Scientist: The site's most distinctive residue is a helical histidine on the target, a DUF7253 domain-containing protein. Our binder is a 79-residue minibinder.

The target sequence is: MARFYGNIGFAESVETGPDVWEDVIVEQPYFGDVLRATRDQSYGENINPNVGVVGNSISIVADDRALNAFHTMRYIKWAGERWLISEFEVQYPRLILRLGGRYNGPTPAA

The starting design is: DNDDDLSDEEKEKKIRKFMRWLIKNYGNNLRIFKALLKAAKYYIKKGSEISILMGPFRIKAKEYKILYKKAKEYLKKKQ

Computed backbone of the complex, before any changes:
């Protein structure tokens, strides 16, 4: 059982000029668990969510921001890297983030 | 189908089933519907390929326009 504690980067749209909107990153820490096995779905074998999944997933204990604004999450920091999120599984009050490739976009303080 | 995607009719049917399931399981929790509405709107605008898995449903990028419309309709009825 591997515990998770780390930052998630959320995009916030900021007006930097008249009708000019840019995304800035705000990081916020979350607790959870690192999930390494493929997840079995509760439907038949012809719909198998573990097909083509080799990466990790992270289950977080979601707060109101994570539940209401998960669409703005750009990355999760884990194992010294920033990871894209390719899929969200909503298991209220948990949110499961499927890690994708490495994130190379903007970060805080820039 | 050239790209193995669902037809427009199949997408519509899938999202109707998803909305019915949502209403049955979360009908009194409008926060879930608001979150899905926001996510769908954002993913449409950005052209995102991110999926949302909820219960037995996996909502894919090309289904977000339908989801947005139906979630918006439901929320209007509840306000």
């Amino acid at each position: 059982m591997a515990r998770f504690y780390g930052n998630i980067g959320f995009a916030e749209s900021v007006e930097t000029g008249p009708d000019v909107w840019e995304d800035v990153i705000v990081e916020q820490p979350y607790f959870g668990d690192v999930l390494r096995a493929t997840r079995d779905q509760s439907y038949g074998e012809n719909i198998n969510p573990n097909v083509g999944v080799v990466g990790n997933s992270i289950s977080i204990v979601a707060d109101d921001r994570a539940l209401n604004a998960f669409h703005t999450m750009r990355y999760i920091k884990w194992a010294g890297e920033r990871w894209l999120i390719s899929e969200f599984e909503v298991q209220y009050p948990r949110l499961i983030l499927r890690l994708g490739g490495r994130y190379n976009g903007p970060t805080p303080a820039a | 189908d050239n790209d193995d995607d669902l037809s427009d009719e199949e997408k519509e049917k899938k999202i109707r089933k998803f909305m019915r399931w949502l209403i049955k399981n979360y009908g009194n929790n409008l926060r879930i519907f608001k979150a899905l509405l926001k996510a769908a709107k954002y993913y449409i605008k950005k052209g995102s390929e991110i999926s949302i898995l909820m219960g037995p449903f996996r909502i894919k990028a090309k289904e977000y326009k339908i989801l947005y419309k139906k979630a918006k309709e439901y929320l209007k009825k509840k306000q």

How do they meet?

Colleague: That histidine is His71. The binder's second helix lies against it and neighbouring Phe70, while the binder's first strand pairs with the target strand running from Ser86 to Val90. All structures and binding effects here are computed predictions, not experimental measurements.

Scientist: Would swapping the starting binder for a candidate with Ser51→Tyr and Leu53→Met improve binding?

Colleague: No, a large setback is predicted. Both positions lie in the binder's first strand, where Ser51 makes backbone hydrogen bonds to target Ser86 and Phe88, and Leu53 to target Phe88 and Val90. The candidate has no reliable placement on the target. The new side chains may disturb the pairing, but neither mutation can be blamed alone.

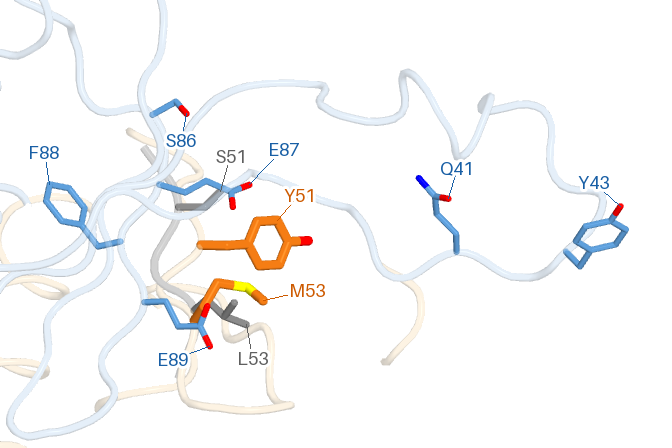
Ser51→Tyr and Leu53→Met, with old side chains gray, new ones orange and target residues, including Ser86 to Glu89, blue. The close-ups each come from a single predicted structure, whose polar contacts are dashed; the text goes by what most predictions agree on, which may be fewer bonds.

Scientist: What does Leu53→Pro do to the strength of the complex?

Colleague: It greatly weakens it in the prediction. Leu53 pairs through its backbone and rests against target Glu89, whereas the proline candidate finds no convincing bound arrangement. Proline lacks an amide hydrogen and restricts the backbone, so it probably breaks the strand pairing.

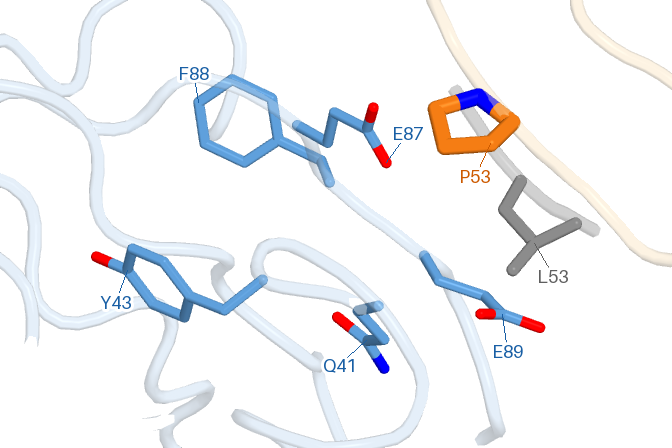
Leu53→Pro, shown with target Glu87, Phe88 and Glu89.

Scientist: Does Ile52→Leu leave affinity intact?

Colleague: No, predicted affinity drops. Ile52, in the same binder strand, sits against target Phe70. Leucine keeps that contact and also reaches target Phe88, so extra contact need not mean a better fit. Isoleucine branches close to the backbone, which may suit both the strand and this aromatic patch better.

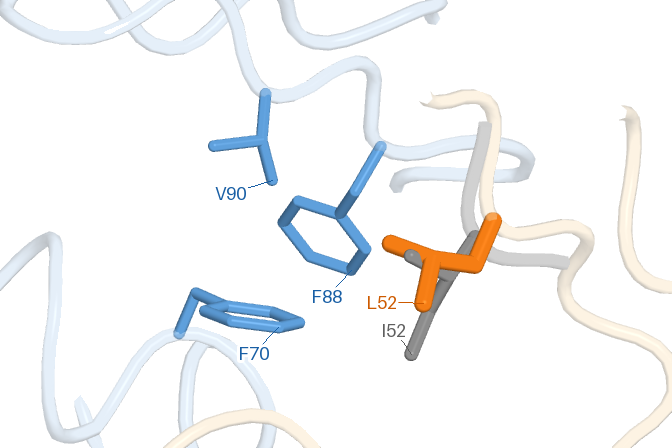
Ile52→Leu, shown with target Phe70, Phe88 and Val90.

Scientist: If the binder acquires Ala39→Gly and Pro56→Phe, which way does binding move?

Colleague: Sharply downward, the prediction says. Ala39, in the binder's second helix, nestles against target Phe70 and His71, while glycine only grazes His71. Binder loop position 56 has no lasting target contact either way. Losing a methyl group and loosening the helix could explain it, although the loop mutation may contribute.

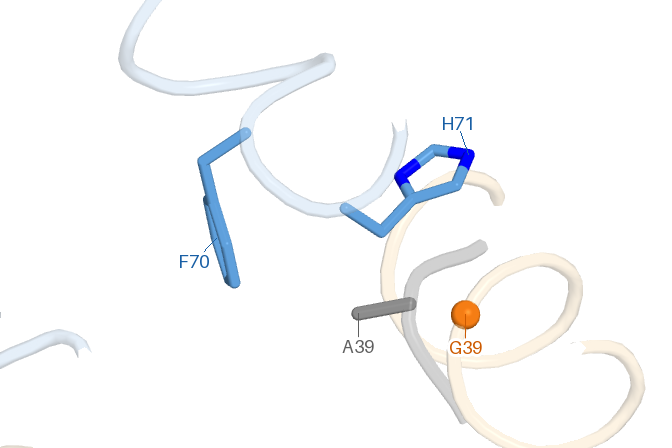
Ala39→Gly, shown with target Phe70 and His71.

Scientist: Ala39→Gln: keep or toss?

Colleague: Toss; computed binding is far worse. Alanine's fit against target Phe70 and His71 gives way to a complex whose arrangement is uncertain. The helix probably approaches those rings too closely to accommodate a long polar side chain.

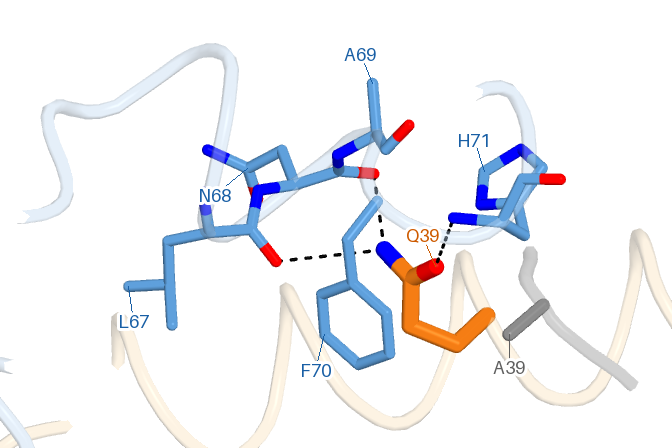
Ala39→Gln, shown with target Leu67 to His71.

Scientist: Rank Arg31→Met with Tyr43→Arg against the best design so far. Which binds more strongly?

Colleague: The best design so far, still the starting one, by a wide predicted margin. In its second helix, Arg31 forms a salt bridge with target Asp64, and Tyr43 leans on target His71. The candidate cannot be placed reliably. Methionine cannot make that bridge and arginine lacks the aromatic ring, so either loss could matter.

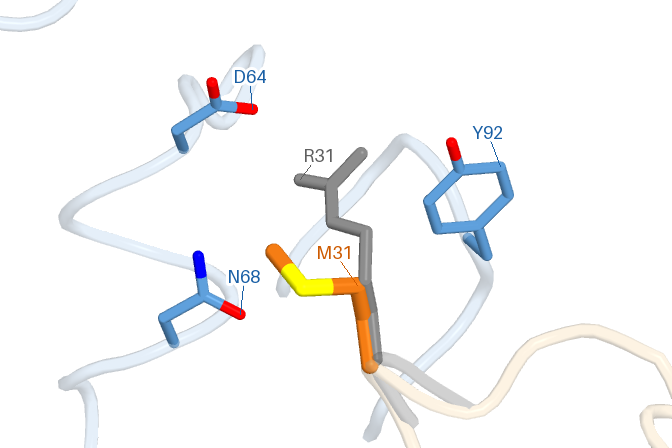
Arg31→Met, laid onto the earlier design's pose, with target Asp64, Asn68 and Tyr92.

Scientist: Would switching to Pro56→Asn improve our binder?

Colleague: No, it is predicted to be a lateral change. Neither proline nor asparagine holds a contact with the target from this loop, which may be why the exchange matters little. We stay with proline.

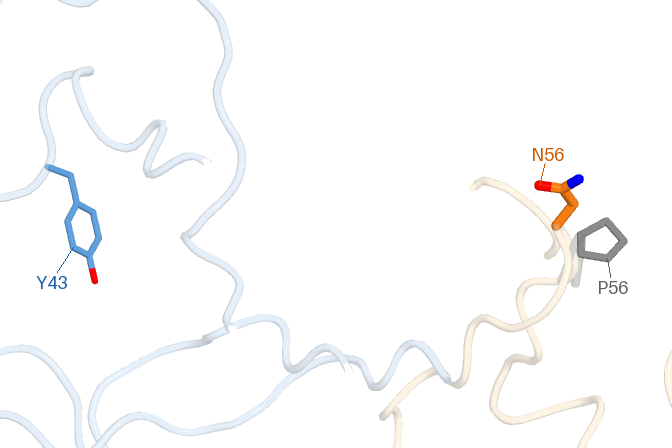
Pro56→Asn, shown with the target's Tyr43.

Scientist: What do Lys38→Glu and Ala39→Arg together do to the complex?

Colleague: They severely weaken it, as modelled. These neighbours in the binder's second helix both touch target His71, and Ala39 also meets target Phe70. With the mutations, no dependable binding geometry emerges. Arginine may crowd the space alanine occupies, as glutamine seems to, but its effect cannot be separated from the charge reversal beside it.

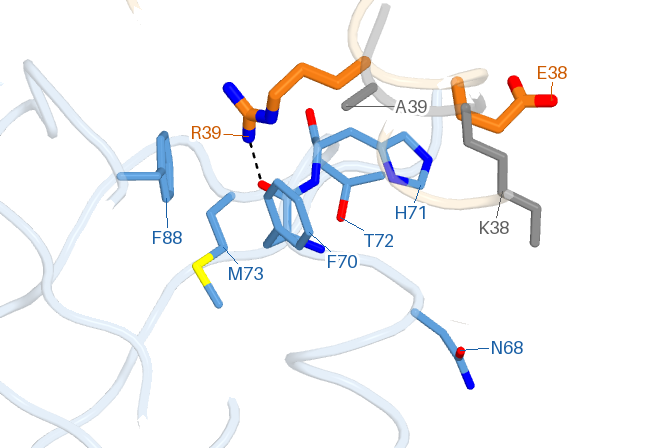
Lys38→Glu and Ala39→Arg, with target residues including Asn68, Phe70 and His71.

Scientist: Does Ser51→Asn leave affinity intact?

Colleague: Yes, predicted affinity is about the same. Asparagine keeps the strand's backbone bond to target Phe88 and its contact with Glu87. It loses the backbone bond to target Ser86 but adds a hydrogen bond to Glu87, which binder Leu53 now touches too. The gains and loss may cancel, and serine stays.

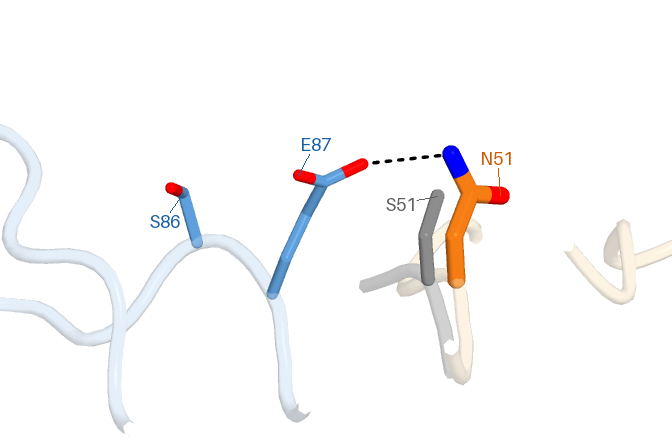
Ser51→Asn, shown with target Ser86 and Glu87.

Scientist: Suppose the best design so far acquires Tyr42→Phe. Where does binding go?

Colleague: It is expected to fall. Tyr42, in the binder's second helix, touches target His71 and hydrogen-bonds to target Arg74. Phenylalanine retains the His71 contact but has no hydroxyl for the bond. A purely nonpolar side chain may be a poor neighbour for that arginine.

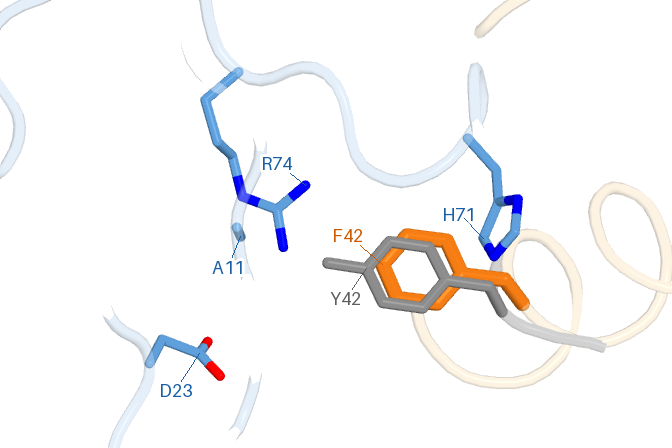
Tyr42→Phe, shown with target Ala11, Asp23, His71 and Arg74.

Scientist: Lys38→Thr: keep or toss, binding-wise?

Colleague: Toss; predicted binding worsens. Both side chains touch target His71, so the contacts don't explain the difference. Threonine is shorter and generally less comfortable in a helix, which is a possible reason.

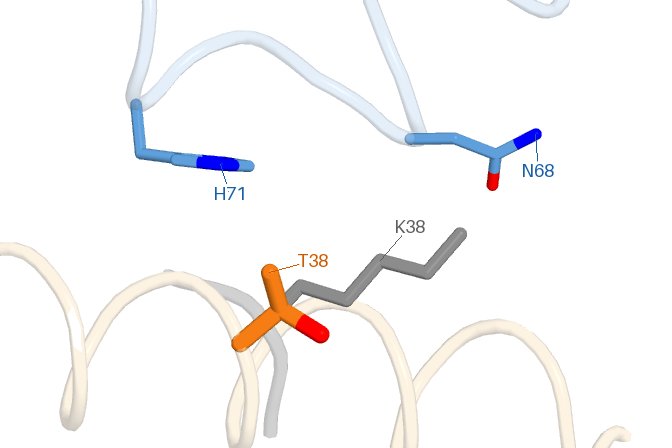
Lys38→Thr, shown with target Asn68 and His71.

Scientist: Which binds more strongly, a candidate with Asp1→Ser and Tyr42→Asp, or the best design so far?

Colleague: The candidate appears stronger in the prediction, so both mutations carry forward. Binder position 1 has no persistent target contact before or after. Asp42 still touches target His71 but lacks tyrosine's hydrogen bond to Arg74. Elsewhere, binder Leu53 gains contact with target Glu87, and binder Ala39 loses contact with His71.

Aspartate's negative charge might suit the surroundings of target Arg74 in a way phenylalanine cannot, although no salt bridge appears. Since the mutations come together, neither earns the credit alone.

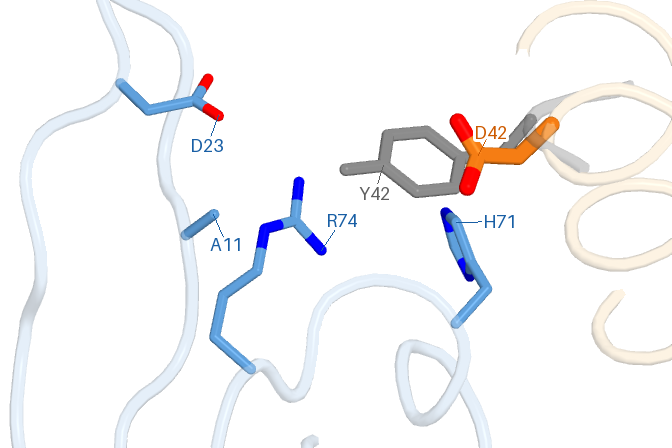
Tyr42→Asp, shown with target Ala11, Asp23, His71 and Arg74.

Scientist: Would adding Ile52→Leu to this new design improve it?

Colleague: No, the computed setback is large this time. Again isoleucine meets target Phe70, while leucine meets both Phe70 and Phe88. Losing in both backgrounds suggests that side-chain shape matters at this strand position, though the contacts don't explain why the penalty grows.

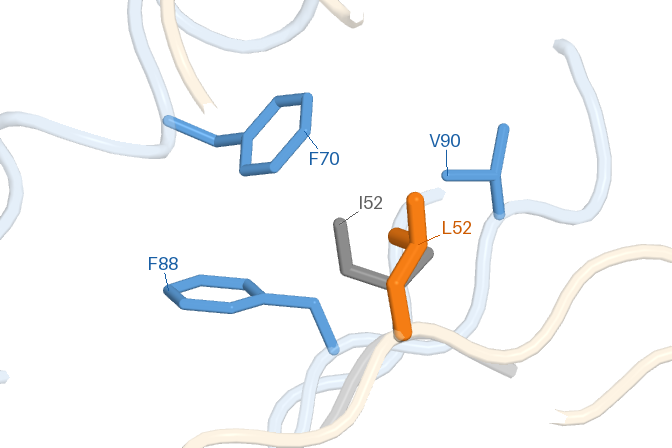
Ile52→Leu, with Phe70, Phe88 and Val90 of the target.

Scientist: What does Ile32→Phe do to the strength of the complex?

Colleague: It is predicted to weaken it greatly. In the best design so far, Ile32 of the second helix rests against target Tyr92. Phenylalanine meets target Val90 instead, and binder Ala39 regains contact with target His71. The bulky ring may shift how the helix sits.

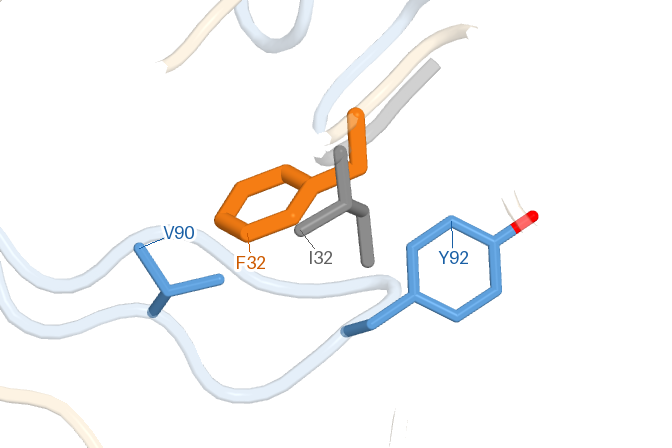
Ile32→Phe, shown with target Val90 and Tyr92.

Scientist: Does Leu53→Lys leave affinity unchanged?

Colleague: No, predicted affinity increases, and Lys53 joins the best design so far. Lysine preserves the backbone bonds to target Phe88 and Val90 and the contacts with Glu87 and Glu89, while adding a salt bridge to Glu89. Target Glu87 also gains a hydrogen bond from binder Ser51 and packing from binder Arg58. Lysine probably suits this acidic strand because its carbon chain stands in for leucine while its tip supplies the opposite charge.

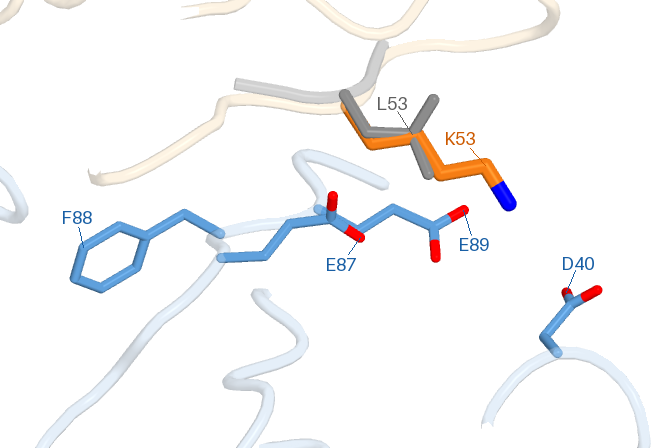
Leu53→Lys, shown with target Asp40, Glu87, Phe88 and Glu89.

Scientist: If that design acquires Ile32→Leu and Lys53→Leu, which direction does binding move?

Colleague: Downward, by the prediction, so neither is kept. Binder Ile32 only brushes target Tyr92 in this design, and Leu32 has no stable target contact. Leu53 keeps the strand pairing but gives up the salt bridge to target Glu89, and the added Glu87 contacts disappear. Binder Arg58 also comes near target Arg98, a like charge. Undoing the lysine plausibly costs binding, though position 32 may share the blame.

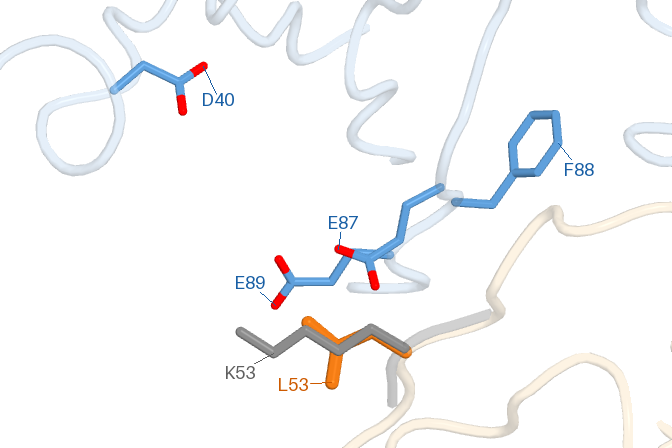
Lys53→Leu, shown with target Asp40, Glu87, Phe88 and Glu89.

Scientist: Which design comes out best overall?

Colleague: The one carrying Asp1→Ser, Tyr42→Asp and Leu53→Lys. It is predicted to bind far better than the starting design, and its interface is modelled with confidence.

Its sequence is: SNDDDLSDEEKEKKIRKFMRWLIKNYGNNLRIFKALLKAAKDYIKKGSEISIKMGPFRIKAKEYKILYKKAKEYLKKKQ

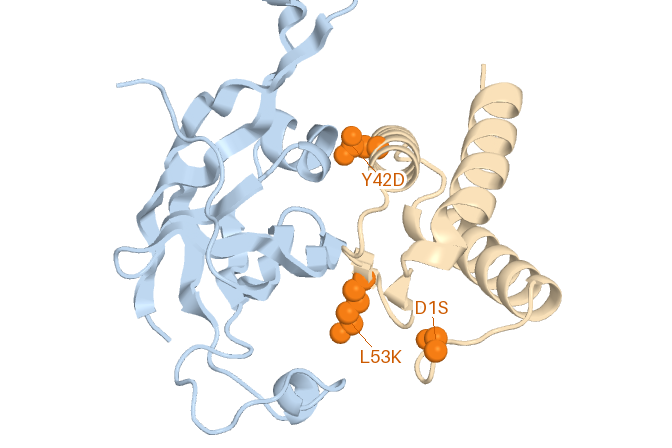
The final complex, with the target pale blue, the binder pale orange and side chains that differ from the start as orange spheres.

Scientist: So what does this target want from a binder?

Colleague: The predictions favor a paired strand beside a closely fitted helix. In the binder's strand, positions 51 and 53 bond through their backbones to target Ser86, Phe88 and Val90. A small polar residue, serine or asparagine, suits 51, and isoleucine suits 52 against target Phe70. Positive charges at binder Lys53 and Arg58 complement target Glu89 and Glu87. Binder Ile50 and Met54 add hydrophobic contact with target Phe88 and Val90, though no candidate varies them.

In the binder's helix, the predictions favor alanine at 39 against target Phe70, isoleucine at 32, and Lys38, Asp42 and Tyr43 around target His71, with Arg31 bridging to target Asp64. The support for Arg31, Asp42 and Tyr43 is less direct, because it comes from paired mutations.

They argue against proline in the pairing strand, leucine at 52, long side chains at 39, threonine at 38, and phenylalanine at 32 or 42. The favored binder keeps its close fit against the target's rings and offers opposite charges to its acidic side chains.